The target is ribosome-binding factor A from Rickettsia rickettsii.

Target sequence: MKKLTKTHSHRQQKLASIINEALIEILRRGKMLDSRLFDCPLTITKVIVTTDLKIANCYFLPFNTKLTIDEIMDALNNSKNAIRNFITNKIHMKFSPDIRFHYDHGFDNAIKVAHLLKDL

Starting binder: SQIAEFIEELERRIRRYERLLRRIEASGGDSSELREILRELRKLLRLFRRIYYIWAGRAEDDDDDDQ

In silico complex, binder last:
């Protein structure tokens, strides 16, 4: 990253933090989301915003759910309008970024280790 | 709840491994693999606590105002 891009990196990080906090809050409330998510405990592990601030890549991790990853993604995508509206109220911008959801594979090893502990 | 039970078990196991780590290091042993295991478990513990926070909030969101 160039020194002159520090302002973009700061804006990306601030926007990512705001989106992350907003996602946690809307997930905690639950009322505006696809009903399949009601019994699907999950969190957002990280949010990565593109340099042009147009896309927010949001990574999630579920806990012990009957839903497949694809079903969770479909439920989150069906909730996108509610999520974008909630975020728009938080970021004080004339537009909100496109929200894209991804399963966070960065925890696959930790989950395997935890499963070994469960198998006592 | 299942989440709370997983968190409690994970906390107990982390404490056990932390005790083992201290013994290995006090004897001059190689602790690198155990440190990696602990790093992964602590990472997961932080995330499961956040999932529990979100899930518990759904059950009591009408009373959980920060006004």

Every structure and binding outcome here is computed, and none has been measured.

## Mutant 1: position 56

When A to S at position 56 is introduced into the starting binder, predicted binding is essentially unchanged. Either side chain only grazes target R28 from the binder's second helix, so the hydroxyl seems to have little to do. The baseline stays.

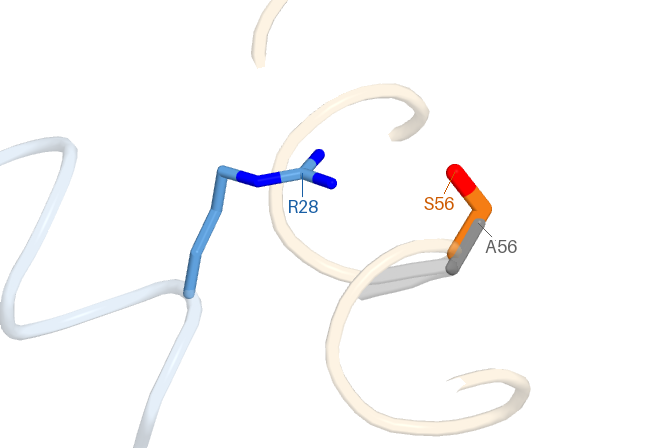
A to S at position 56 near R28, with old side chains gray, new ones orange and target residues blue. Here and below, any dashes link polar atoms that lie close in one sampled model; the text follows the consensus of the predictions, so the two can differ.

## Mutant 2: positions 48 and 50

Our model estimates that F to M at position 48, with R to Q at 50, boosts binding. M48 keeps the contact with target F63. Q50 rests against target T43 as arginine did, but its amide adds a hydrogen bond. That bond may help, though neither substitution is tested alone. This becomes the baseline.

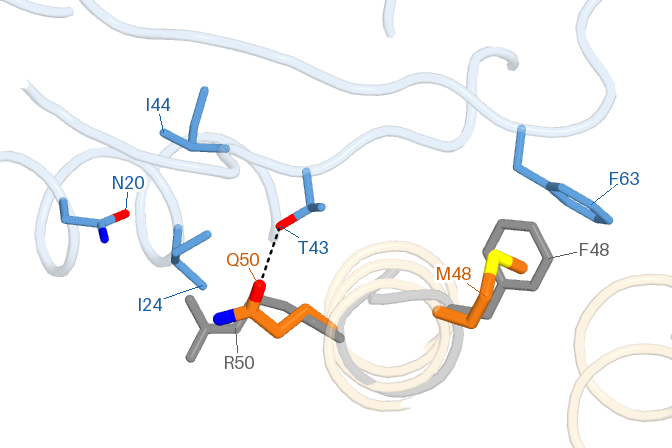
F to M at position 48 and R to Q at 50, with target T43 and F63.

## Mutant 3: position 58

Against the baseline, the mutant with R to L at position 58 is predicted to bind more weakly. Arginine donates hydrogen bonds to the backbone of target L27, L37 and C40. Leucine's side chain cannot, and it settles against target R28 instead, apparently an inadequate replacement here.

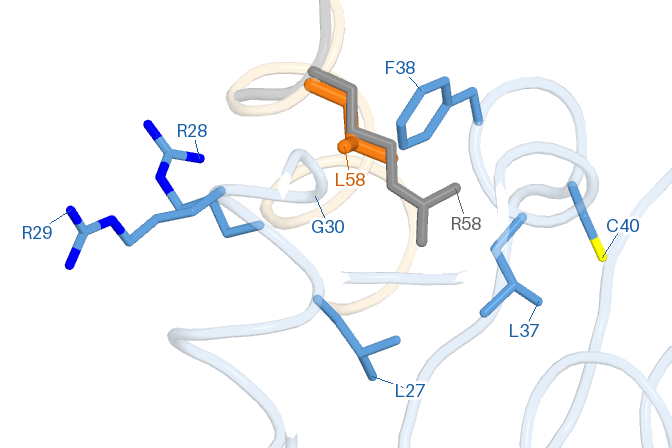
R to L at position 58, with target L27, R28, L37 and C40.

## Mutant 4: positions 44, 54 and 58

With L to F at position 44, I to L at 54 and R to H at 58, predicted binding is greatly weakened. In the baseline, L44 touches target A110 and I111, I54 meets target I24, L27, R28 and T43, and R58 bonds to the target backbone. The mutant cannot be placed reliably, so the cause is unresolved.

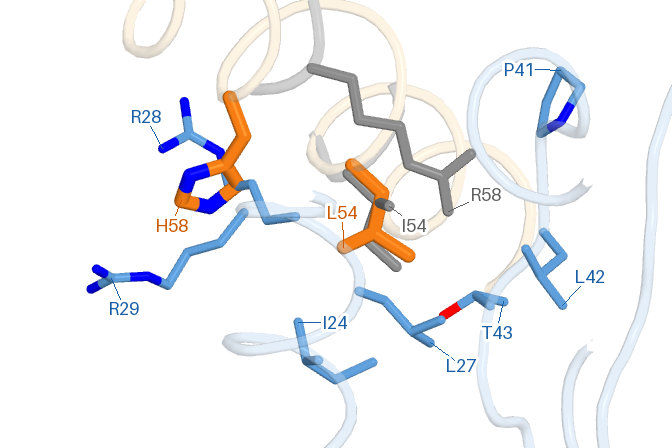
R to H at position 58 and I to L at 54, laid onto the earlier pose near target I24, L27 and R28.

## Mutant 5: positions 3, 50 and 53

The model estimates that I to V at position 3, Q to H at 50 and Y to D at 53 together diminish binding. The original residues contact target P41 and F63, T43, and I24 and R28, respectively. Losing the tyrosine ring could cost packing, but the new binding arrangement is too uncertain to tell.

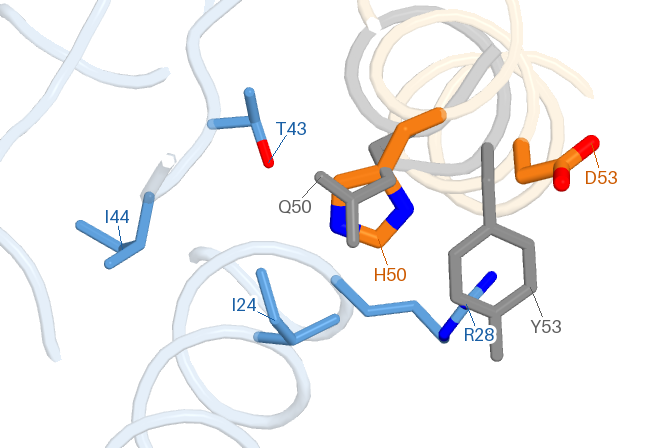
Q to H at position 50 and Y to D at 53, with target I24, R28 and T43.

## Mutant 6: position 54

The mutant with I to L at position 54 is expected to bind more weakly than the baseline. No dependable pose emerges. Leucine has isoleucine's size but branches farther from the backbone, suggesting that shape matters among target I24, L27, R28 and T43.

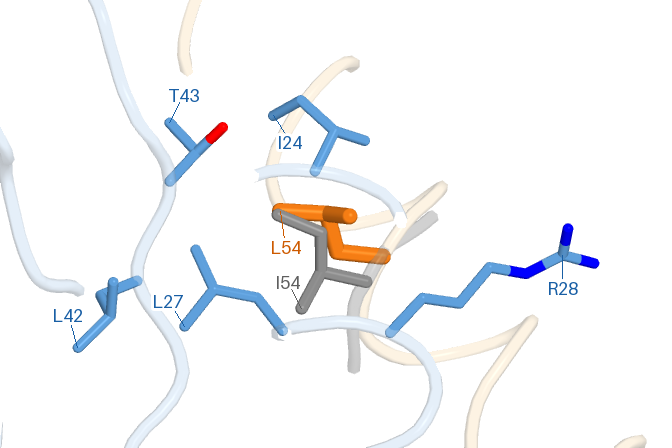
I to L at position 54, with target I24, L27, R28 and T43.

## Mutant 7: position 51

When I to Q at position 51 is introduced, modelled binding is weakened. Isoleucine lies against target P41, L42, T43 and F63. Glutamine instead bonds to the backbone of target I44, and the binder shifts, losing the bond from its Q2 to target N64. A polar amide probably suits the original, largely nonpolar patch poorly.

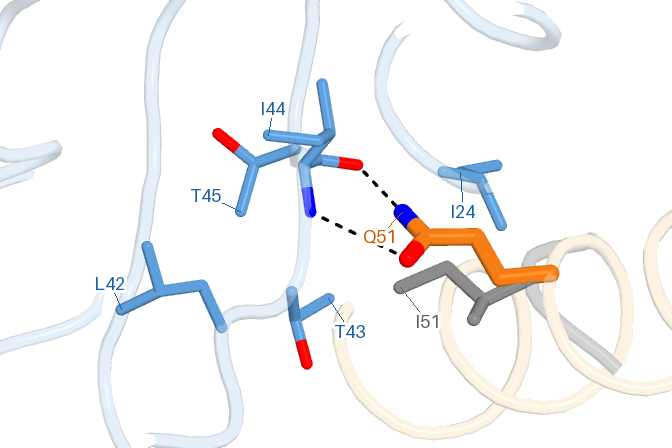
I to Q at position 51 near target T43 and I44, with the old binder laid onto the new pose.

## Mutant 8: position 47

Our model estimates that L to V at position 47 boosts binding greatly. Valine keeps target T45 and F107 and trades T43 for L61, while binder E40 and K43 regain contacts with target A110 and G106. The shorter side chain may let the helix seat better against the target's strands. This is the new baseline.

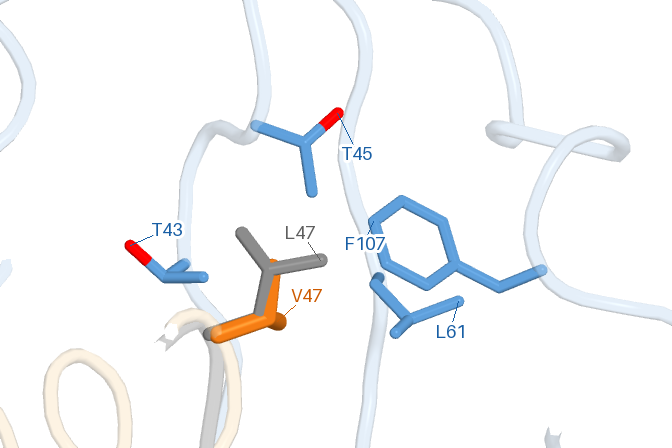
L to V at position 47, with target T43, T45, L61 and F107.

## Mutant 9: position 9

The baseline and the mutant with E to D at position 9 are predicted to bind about equally. Neither acid, on the binder's first helix, touches the target consistently, which probably explains the tie. The baseline keeps E9.

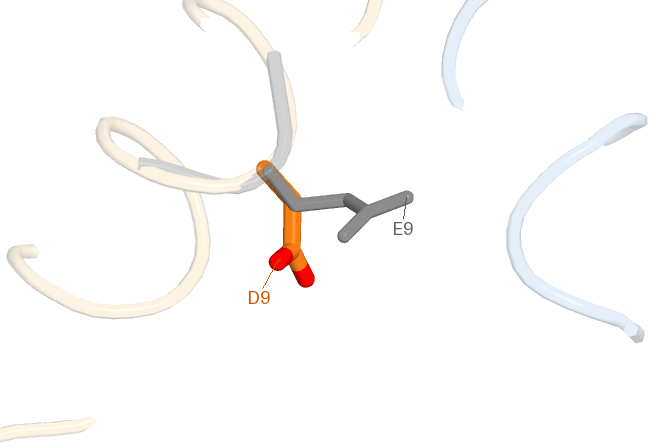
E to D at position 9, with no target residue close enough to draw.

## Mutant 10: positions 50, 57 and 58

Introducing Q to A at position 50, G to L at 57 and R to N at 58 sharply weakens predicted binding. A50 loses the hydrogen bond to target T43, and L57 finds no lasting partner. N58 bonds to target R28 but gives up the backbone of L27, L37, F38 and C40. These polar losses plausibly add up.

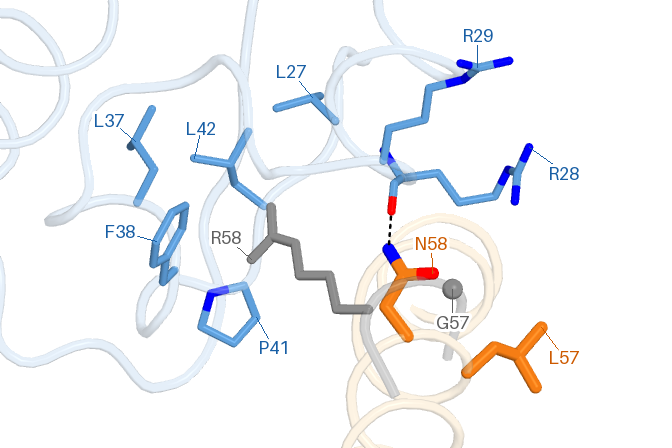
R to N at position 58 and G to L at 57, with target L27, R28, L37 and F38.

## Mutant 11: positions 13, 41 and 57

The model estimates that R to K at position 13, L to K at 41 and G to A at 57 diminish binding. A57 rests on target R28, but the lysines loosen the former contacts with target L117 and V113, and binder E60 loses its salt bridge to R28. Charge at 41 may suit the target's nonpolar helix face badly, though it is not isolated.

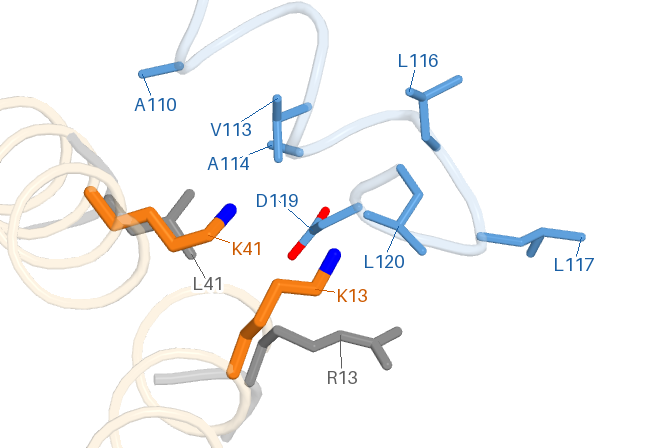
R to K at position 13 and L to K at 41, with target V113, A114 and L117.

## Mutant 12: positions 40 and 58

The mutant with E to M at position 40 and R to I at 58 is expected to match the baseline. I58 gives up arginine's side-chain hydrogen bonds and leans on target R28, while M40 adds target N109 and binder W55 picks up target F38. New packing may offset the loss, so R58 is not always indispensable. The baseline is unchanged.

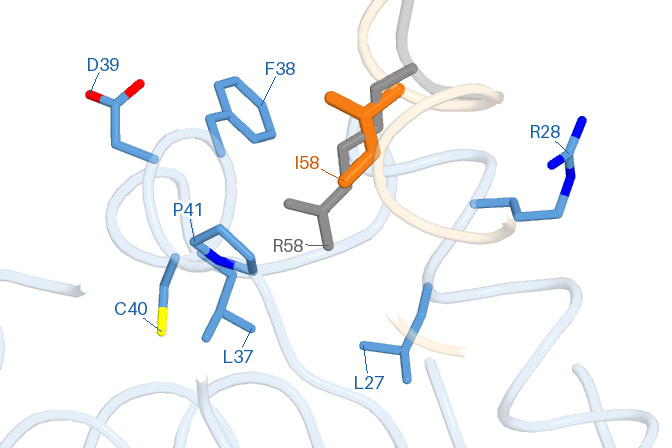
R to I at position 58, with target L27, R28 and F38.

## Mutant 13: positions 3 and 6

When I to V at position 3 and F to W at 6 are introduced, predicted binding falls steeply. V3 retains target P41 and F63. W6 keeps F63 but exchanges target A114 for K118, hinting that the larger ring fits poorly, although the pair is not separated.

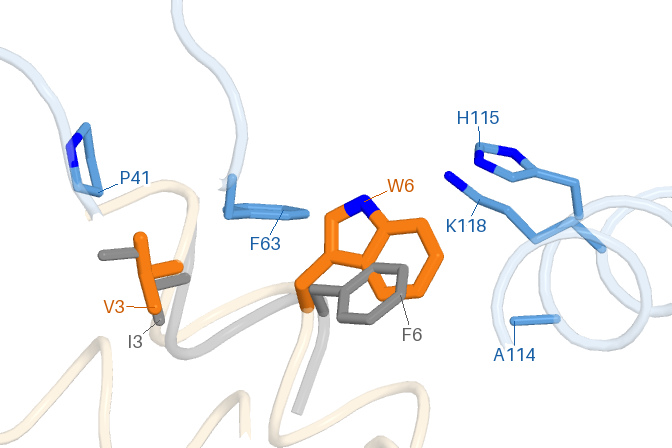
F to W at position 6 and I to V at 3, with target P41, F63, A114 and K118.

## Mutant 14: positions 3, 13 and 51

Our model estimates that I to V at position 3, R to S at 13 and I to M at 51 boost binding. V3 and S13 keep their partners, while flexible, nonpolar M51 adds target P62. Binder F6 gains target H115, E9 forms a salt bridge with target K118, and Q50 bonds to the backbone of target I44. Credit cannot be divided, and all three substitutions enter the baseline.

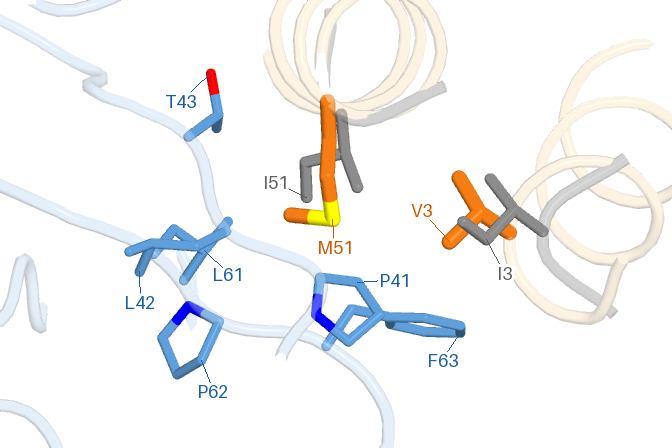
I to M at position 51 and I to V at 3, with target P41, P62 and F63.

## Mutant 15: positions 10 and 50

The mutant with L to M at position 10 and Q to E at 50 is predicted to bind far more weakly than the baseline. M10 loses a faint contact with target A114. E50 keeps target T43 but loses the I44 backbone bond, perhaps because a carboxylate lacks the amide's hydrogen-bond donor.

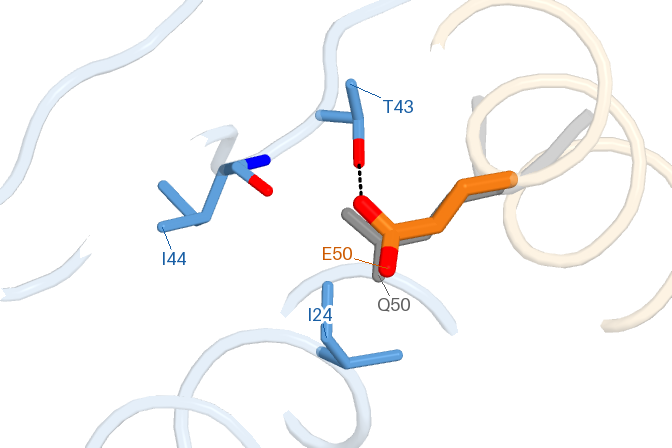
Q to E at position 50, with target I24, T43 and I44.

## Mutant 16: positions 54 and 58

With I to T at position 54 and R to E at 58, modelled binding is greatly weakened. The smaller, polar T54 loses target I24 and T43. E58 cannot donate to backbone carbonyls and only brushes target R28, which also loses its salt bridge with binder E60. Both substitutions may contribute.

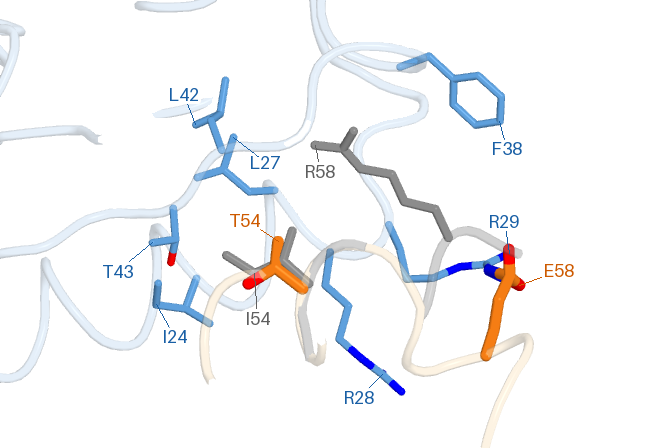
I to T at position 54 and R to E at 58, with target I24, L27, R28 and T43.

## Mutant 17: positions 9 and 17

The model estimates that E to D at position 9, with Y to L at 17, boosts binding. D9 preserves the salt bridge to target K118, L17 still meets target L117, and binder L41 regains target V113. These small changes do not clearly explain the gain, and mutant 9 tested D9 before that bridge existed. Both substitutions are kept.

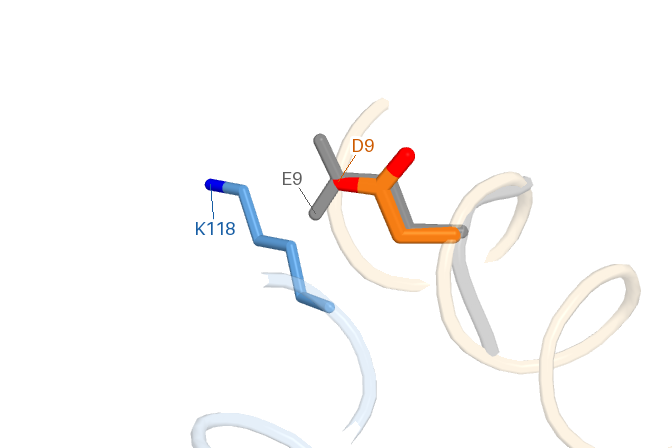
E to D at position 9, with target K118.

## What the target wants

Mutant 17 is the best design overall, with a confidently modelled interface and far stronger predicted binding than the start.

Final binder: SQVAEFIEDLERSIRRLERLLRRIEASGGDSSELREILRELRKLLRVMRQMYYIWAGRAEDDDDDDQ

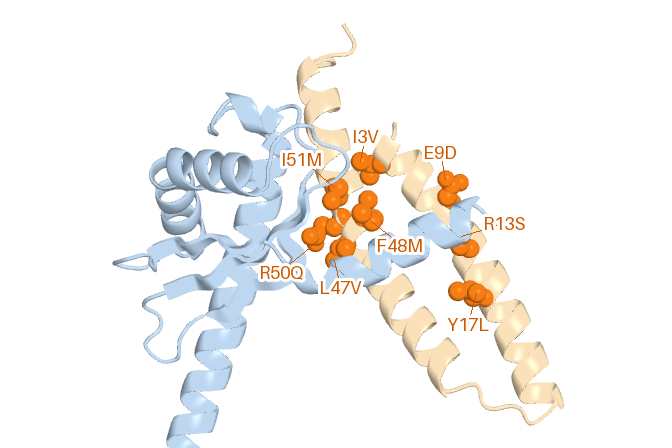
The final complex, with the target pale blue, the binder pale orange and side chains that differ from the start as orange spheres.

The predictions favor a nonpolar, closely fitted center on the binder's second helix: small V47 against target T45 and F107, M48 and M51 around target F63, and I54 among target I24, L27 and T43. Valine at 47 is the only gain traced to a single substitution. Binder V3 and F6 also cover F63, while L17, L41 and L44 line the target helix from F107 to L117.

Around this center, the predictions favor matched polar groups: an amide at 50 for target T43 and I44, arginine at 58 for the backbone of target L27, L37, F38 and C40, and acids at 9 and 60 for target K118 and R28.

They disfavor leucine at 54 or 58 and glutamine at 51. Tryptophan at 6, lysine at 41, threonine at 54 and glutamate at 50 or 58 also look best avoided, though each is seen only alongside other substitutions.